Biochemist: Which surface does this nanobody cover on the PUB domain of Caenorhabditis elegans UBX domain-containing protein 6?

The target sequence is: ETAIETICKYCQNILEHPGEDKYKSIRLGNKAFQERVASVVGGRAFLEAVGFTEKSEGEDKFLVFTKPSDVHL

The starting nanobody is: QVQLQESGGGLVQAGGSLRLSCAASGYTDSINERAWYRQAPGKEREFVAAIDDDGDTQYADSVKGRFTISRDNAKNTVYLQMNSLKPEDTAVYYCAAFRFGDDGNAVYWGQGTQVTVSS

Predicted complex (target, then binder):
């Protein structure tokens, strides 16, 4: 089971469901995310490249997908 | 899809205790982490506590030693036991559920329950 396949599935959910906020956030501290994605070289960077940005919620951090084109007018 | 329902909020005097509950319904098989966040008036939402499938817990520094997260797998429910409450604990408390696995990822949020701690 590869981290790349996992990352692709996460991104595919966003592309297929662009109006659903539930797919647009990943908790950085989630153990499954850490084991499957963050531990792999390039895993987090791939998510950032497709549009995820880090957001803090107190002591916790999320990667949150934002549409760069919607932010820049 | 998953629905989360918080309960147990209310008004309590400083030094008191409350226990919040968050029941999950729907397709919960791949939910691998549950957590509590809170949002006080005029502030951004902040992390409170989390528990994963292994039972490992994580707490914000401001609540360590006072709050305890636990879960009841038979009821699909997580709890937040809040002891030694302070006025600064006043907030709307949200539960969250995290799906990360072969089916993809998702984050689900409850509607929130108000906790008010009077001095």
């Amino acid at each position: 089971e590869t981290a790349i396949e996992t990352i692709c599935k996460y991104c595919q959910n966003i592309l297929e469901h662009p109006g659903e906020d539930k797919y647009k956030s990943i908790r950085l501290g989630n153990k499954a995310f850490q084991e499957r994605v963050a531990s792999v070289v390039g895993g987090r960077a791939f998510l950032e490249a497709v549009g995820f940005t880090e957001k803090s919620e107190g002591e916790d951090k999320f990667l949150v997908f934002t549409k760069p084109s919607d932010v820049h007018l | 899809q998953v629905q989360l329902q918080e309960s147990g909020g209310g008004l309590v005097q400083a030094g008191g205790s409350l226990r919040l509950s968050c029941a999950a319904s729907g397709y919960t098989d791949s939910i691998n982490e549950r957590a509590w966040y809170r949002q006080a008036p005029g502030k951004e939402r902040e992390f409170v506590a989390a528990i994963d499938d292994d039972g490992d817990t994580q707490y914000a520094d401001s609540v360590k030693g006072r709050f305890t997260i636990s879960r009841d797998n038979a009821k699909n429910t997580v709890y937040l036991q809040m002891n030694s409450l302070k006025p600064e604990d006043t907030a709307v408390y949200y539960c969250a559920a995290f799906r990360f696995g072969d089916d993809g990822n998702a984050v689900y949020w409850g509607q929130g329950t108000q906790v008010t701690v009077s001095s």

Structural biologist: It covers a basic and aromatic patch and a neighboring acidic stretch. CDR3 lies across target Y10, K22, Y23 and R36, CDR1 and CDR2 meet R27, N30 and K31, and the framework reaches E57, D60 and F62. Numbering is sequential along each chain, not an antibody scheme. All structures and binding outcomes here are computed, not measured.

Biochemist: What does Q58→E + F100→R do to the nanobody?

Structural biologist: Predicted affinity decreases. Originally, binder Q58 hydrogen-bonds to target R27, and F100 rests against target Y10, N30, A32 and F33. The variant cannot be placed reliably, so neither substitution can be singled out. The starting design remains the current lead.

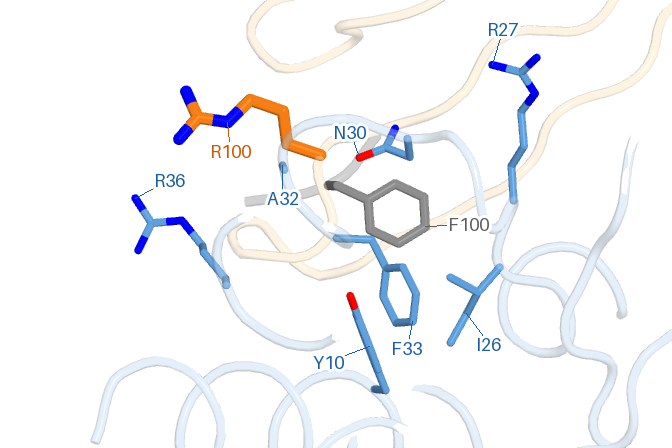
Binder F100→R, with the old side chain gray, the new one orange, and target residues including Y10, N30 and F33 blue. The close-ups each come from a single predicted structure, whose polar contacts are dashed; the text goes by what most predictions agree on, which may be fewer bonds.

Biochemist: And F100→A + G101→D?

Structural biologist: That is a predicted gain, and it becomes the current lead. Alanine only grazes target N30 and A32, but binder D101 and D103 gain backbone hydrogen bonds with target R36 and N13, respectively. The loop may settle better, though the two contributions cannot be separated.

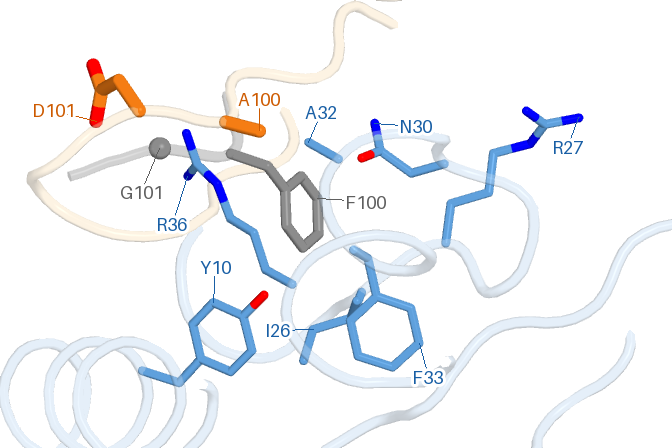
Binder F100→A + G101→D near target Y10, N30, A32 and R36.

Biochemist: What about N32→D in CDR1?

Structural biologist: The calculation disfavors it. Either residue hydrogen-bonds to target N30, but binder D56 loses its salt bridge to target K31, so the cost may be indirect.

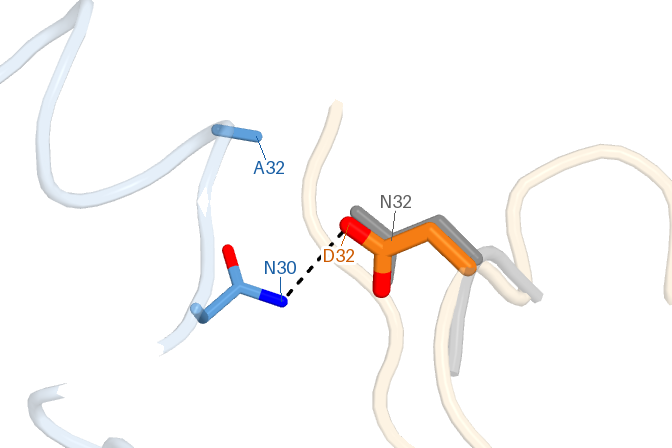
Binder N32→D beside target N30 and A32.

Biochemist: How does D56→Y in CDR2 fare?

Structural biologist: Predicted binding is slightly reduced. Aspartate pairs with target K31, while tyrosine finds no lasting partner. Binder D52 and D54 also engage that lysine, which may cushion the loss.

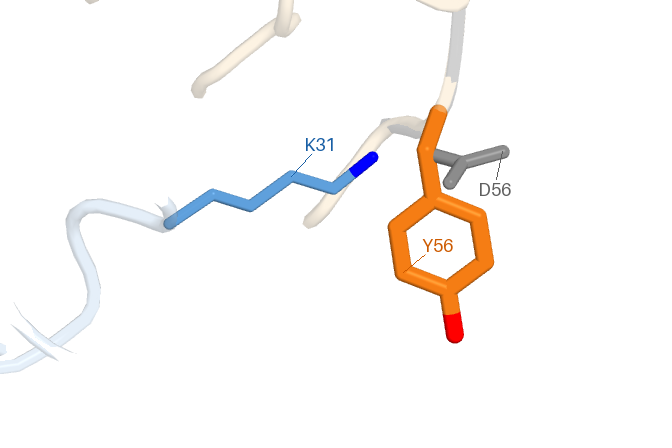
Binder D56→Y beside target K31.

Biochemist: And N32→Y?

Structural biologist: It brings a large predicted loss. Asparagine hydrogen-bonds to target N30, whereas the tyrosine variant has no dependable binding geometry. The ring may be too bulky, but no contacts confirm that.

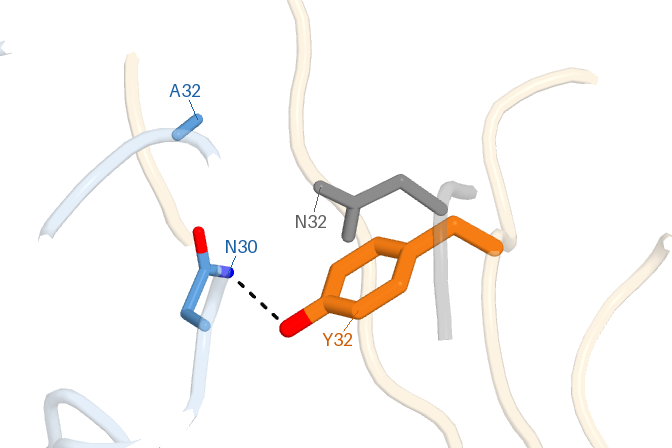
Binder N32→Y near target N30 and A32.

Biochemist: What happens with G104→L in CDR3?

Structural biologist: It is predicted to stabilize the complex and joins the current lead. Glycine only skims target K9, Y10 and N13, while leucine nestles against N13 and Y23, plausibly filling unused space. Binder D101 also gains a backbone hydrogen bond with target Y10.

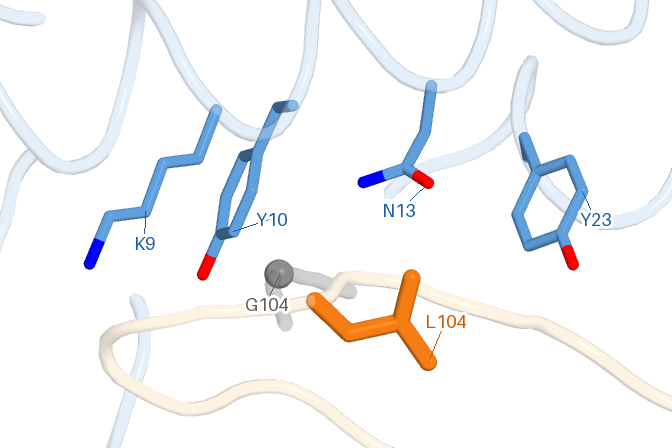
Binder G104→L among target K9, Y10, N13 and Y23.

Biochemist: What does D102→A do?

Structural biologist: Predicted affinity decreases sharply. Aspartate touches target E1 and forms a salt bridge with R36. Alanine cannot make that bridge, but without a trustworthy model of this complex, the cause stays uncertain.

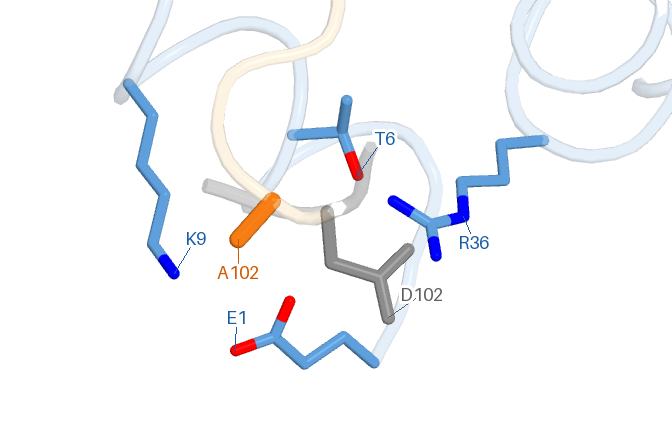
Binder D102→A near target E1, T6, K9 and R36.

Biochemist: And next door, D103→E?

Structural biologist: Predicted binding is reduced. Glutamate keeps the salt bridge to target K9, yet binder D102 loses its bridge to target R36, and binder N105 its hydrogen bond to the target S25 backbone. The longer side chain may displace the loop.

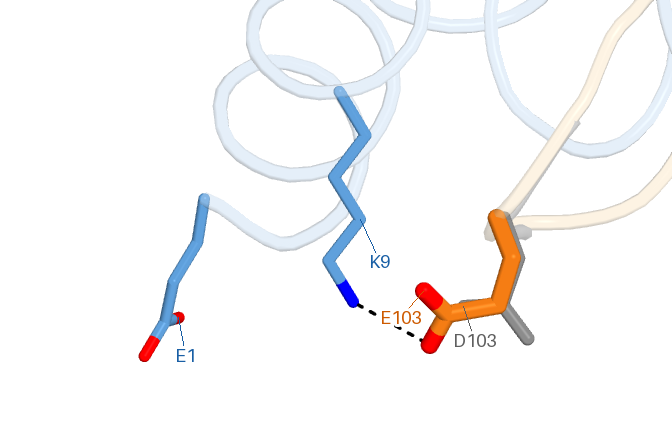
Binder D103→E beside target E1 and K9.

Biochemist: How about D102→W?

Structural biologist: Predicted binding is essentially unchanged, so aspartate stays. Tryptophan trades the salt bridge for packing against target K9 and R36 and a backbone hydrogen bond with T6. Binder D101 now pairs with target R36, perhaps compensating.

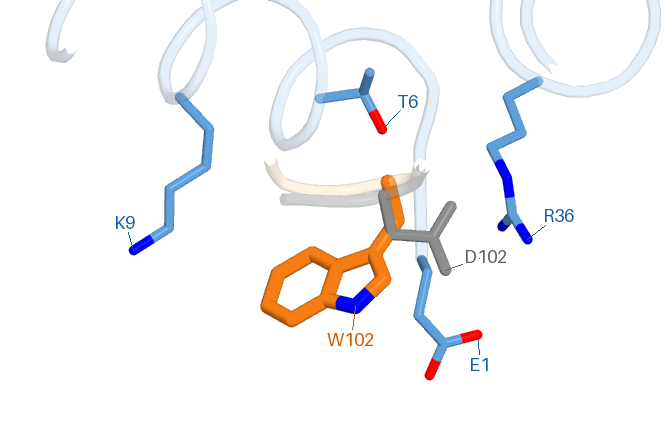
Binder D102→W among target E1, T6, K9 and R36.

Biochemist: What comes of V107→T?

Structural biologist: A slight predicted gain, which the current lead takes on. Both residues make a main-chain hydrogen bond with target K22. Valine simply leans on target S25, whereas the similarly shaped threonine hydrogen-bonds to it, backbone included. A hydroxyl seems to suit this polar strand.

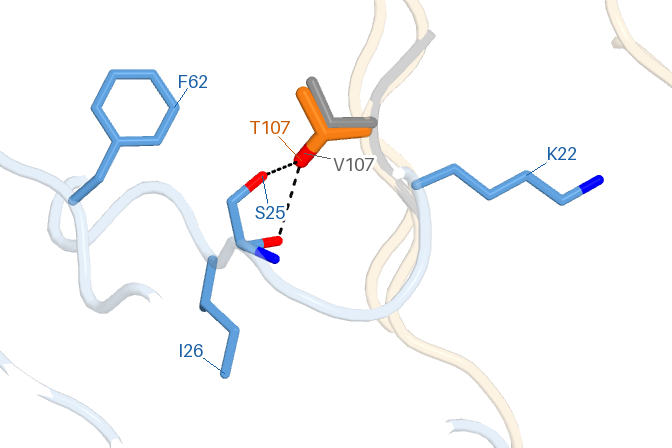
Binder V107→T near target K22, S25, I26 and F62.

Biochemist: And N32→D on this background?

Structural biologist: Predicted affinity is about the same, and asparagine stays. The hydrogen bond to target N30 persists, while binder D52 and D56 lose their salt bridges to target K31. The contacts don't explain why this is tolerated now.

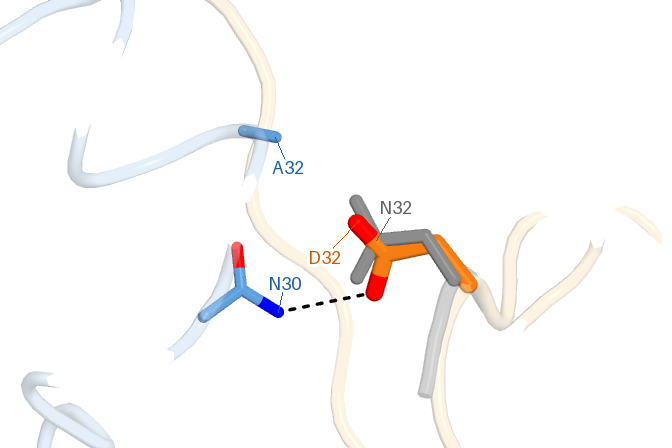
Binder N32→D alongside target N30 and A32.

Biochemist: What about F98→W?

Structural biologist: The calculation strongly disfavors it. Phenylalanine sits against target R27 and F62. The larger indole may not fit there, although the variant yields no reliable arrangement to inspect.

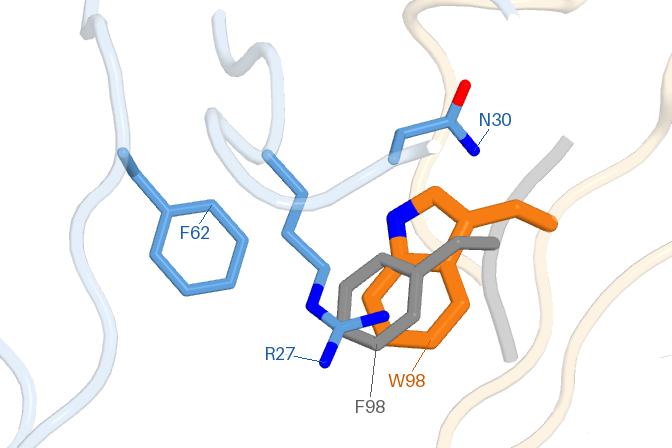
Binder F98→W near target R27, N30 and F62.

Biochemist: How does D102→Y compare with the current lead?

Structural biologist: It is predicted to destabilize the complex greatly. Tyrosine replaces the salt bridge to target R36 with packing and a backbone hydrogen bond, and binder D101 loses its bond to target Y10. Since tryptophan is tolerated, neither bulk nor lost charge alone explains this.

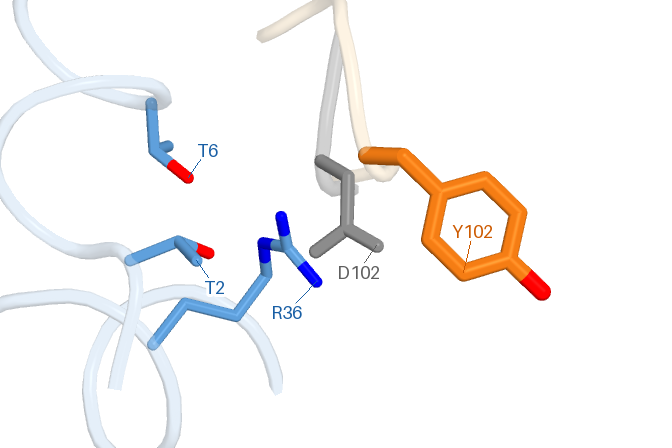
Binder D102→Y beside target T2, T6 and R36.

Biochemist: And L104→T?

Structural biologist: Predicted affinity increases slightly, making this the current lead. Threonine gives up leucine's packing against target N13 but keeps Y23, and binder A106 regains contact with target K22. A smaller side chain may let its neighbors sit closer.

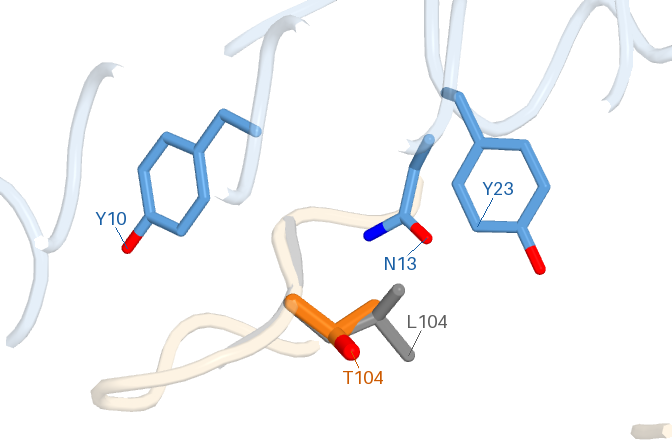
Binder L104→T among target Y10, N13 and Y23.

Biochemist: What does the charge reversal D102→K do?

Structural biologist: It leaves predicted binding about level and is not kept. Lysine lacks the bridge to target R36, and binder D103 loses its own to target K9. A new backbone hydrogen bond with target T6 and relief of repulsion near E1 may offset this.

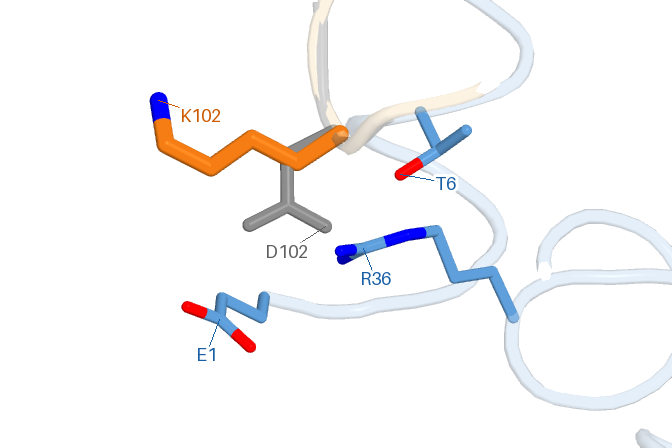
Binder D102→K near target E1, T6 and R36.

Biochemist: How about N32→M + N105→F?

Structural biologist: Together they give a predicted loss. Methionine forfeits the hydrogen bond to target N30. Phenylalanine extends the packing from target Y10 and I26 to A32 and F33, but drops the bond to the S25 backbone. Added nonpolar contact may not repay the lost polar bonds, though neither substitution is isolated.

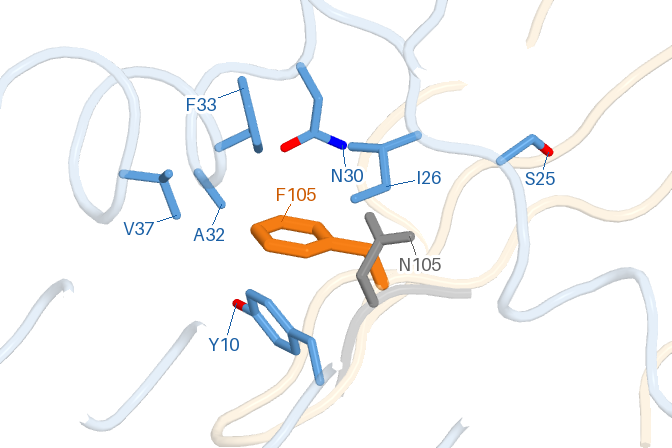
Binder N105→F among target Y10, S25, I26, A32 and F33.

Biochemist: And D103→K + T104→I?

Structural biologist: The calculation shows no clear preference, so the current lead stands. Lysine keeps the backbone hydrogen bond with target N13, shedding both the attraction to K9 and the repulsion from E1, which may cancel. Isoleucine only brushes target Y23, where threonine rests more firmly.

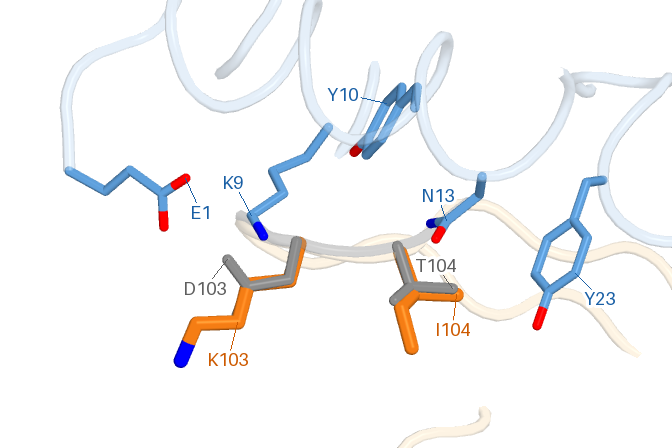
Binder D103→K + T104→I near target E1, K9, N13 and Y23.

Biochemist: What happens with T104→Y?

Structural biologist: Predicted binding is reduced. Tyrosine lies against target N13 instead of Y23, and binder A106 loses its packing with target K22 and Y23. The ring may lift this stretch away.

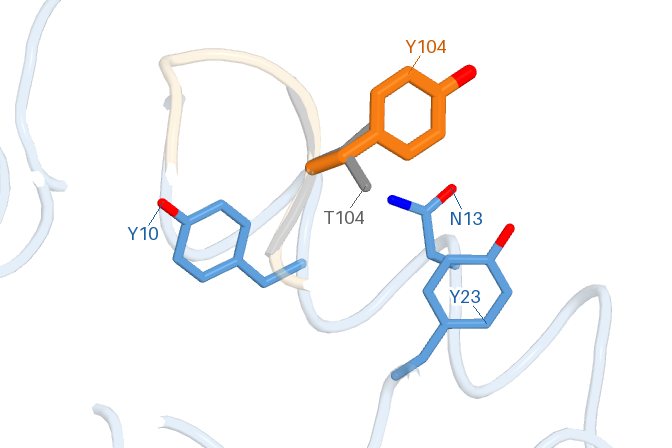
Binder T104→Y beside target Y10, N13 and Y23.

Biochemist: And F98→Y?

Structural biologist: The predicted loss is large. Tyrosine meets target R27 and F62 just as phenylalanine does, so the contacts offer no explanation. Burying an unpartnered hydroxyl is one possibility.

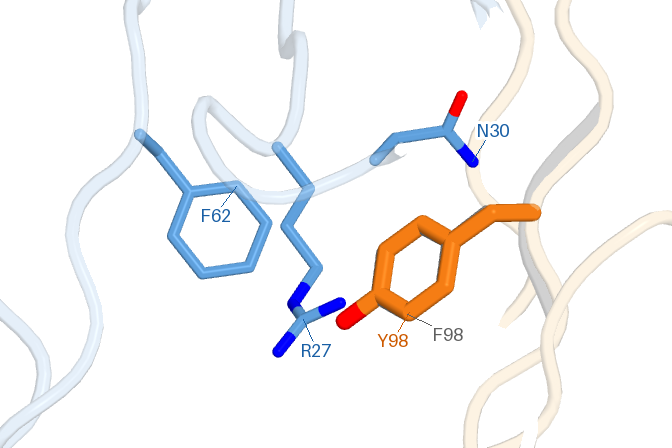
Binder F98→Y near target R27, N30 and F62.

Biochemist: Which design comes out best overall?

Structural biologist: The one carrying F100→A + G101→D + G104→T + V107→T, all in CDR3. Its predicted binding is greatly improved over the start, although confidence in the modelled interface is only moderate.

Its sequence is: QVQLQESGGGLVQAGGSLRLSCAASGYTDSINERAWYRQAPGKEREFVAAIDDDGDTQYADSVKGRFTISRDNAKNTVYLQMNSLKPEDTAVYYCAAFRADDDTNATYWGQGTQVTVSS

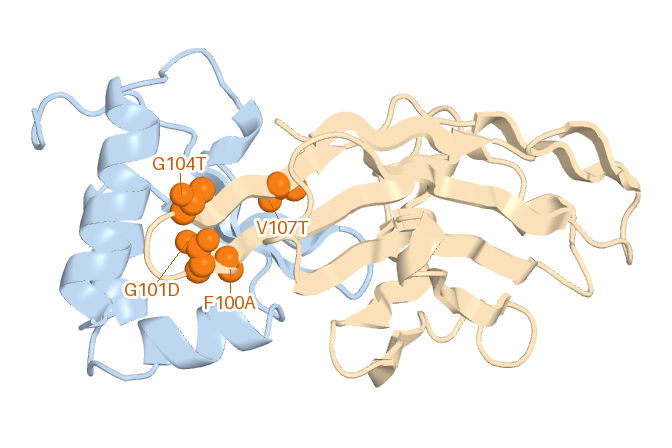
The final complex, with the target pale blue, the binder pale orange and side chains that differ from the start as orange spheres.

Biochemist: So what does this target want from a binder?

Structural biologist: The predictions favor phenylalanine at binder position 98, against target R27 and F62, and alanine with aspartate at 100 and 101, supported only as a pair. They prefer a modest side chain at 104 against target Y23, with threonine slightly ahead of leucine, and threonine at 107 for hydrogen bonding to target S25.

The favored design also keeps binder N32 and N105 bonded to target N30 and S25, and aspartates facing target K31, R36 and K9, although the charges at 102 and 103 are replaceable in some variants. Binder E33 pairs with target R27, and framework Y37, R45 and F47 cover the acidic stretch, but no variant probes these.

The calculation argues against tryptophan or tyrosine at 98, alanine or tyrosine at 102, glutamate at 103, and tyrosine at 32, 104 or, more mildly, 56. Overall, it favors a compact, polar CDR3 around the retained F98 over added aromatic bulk.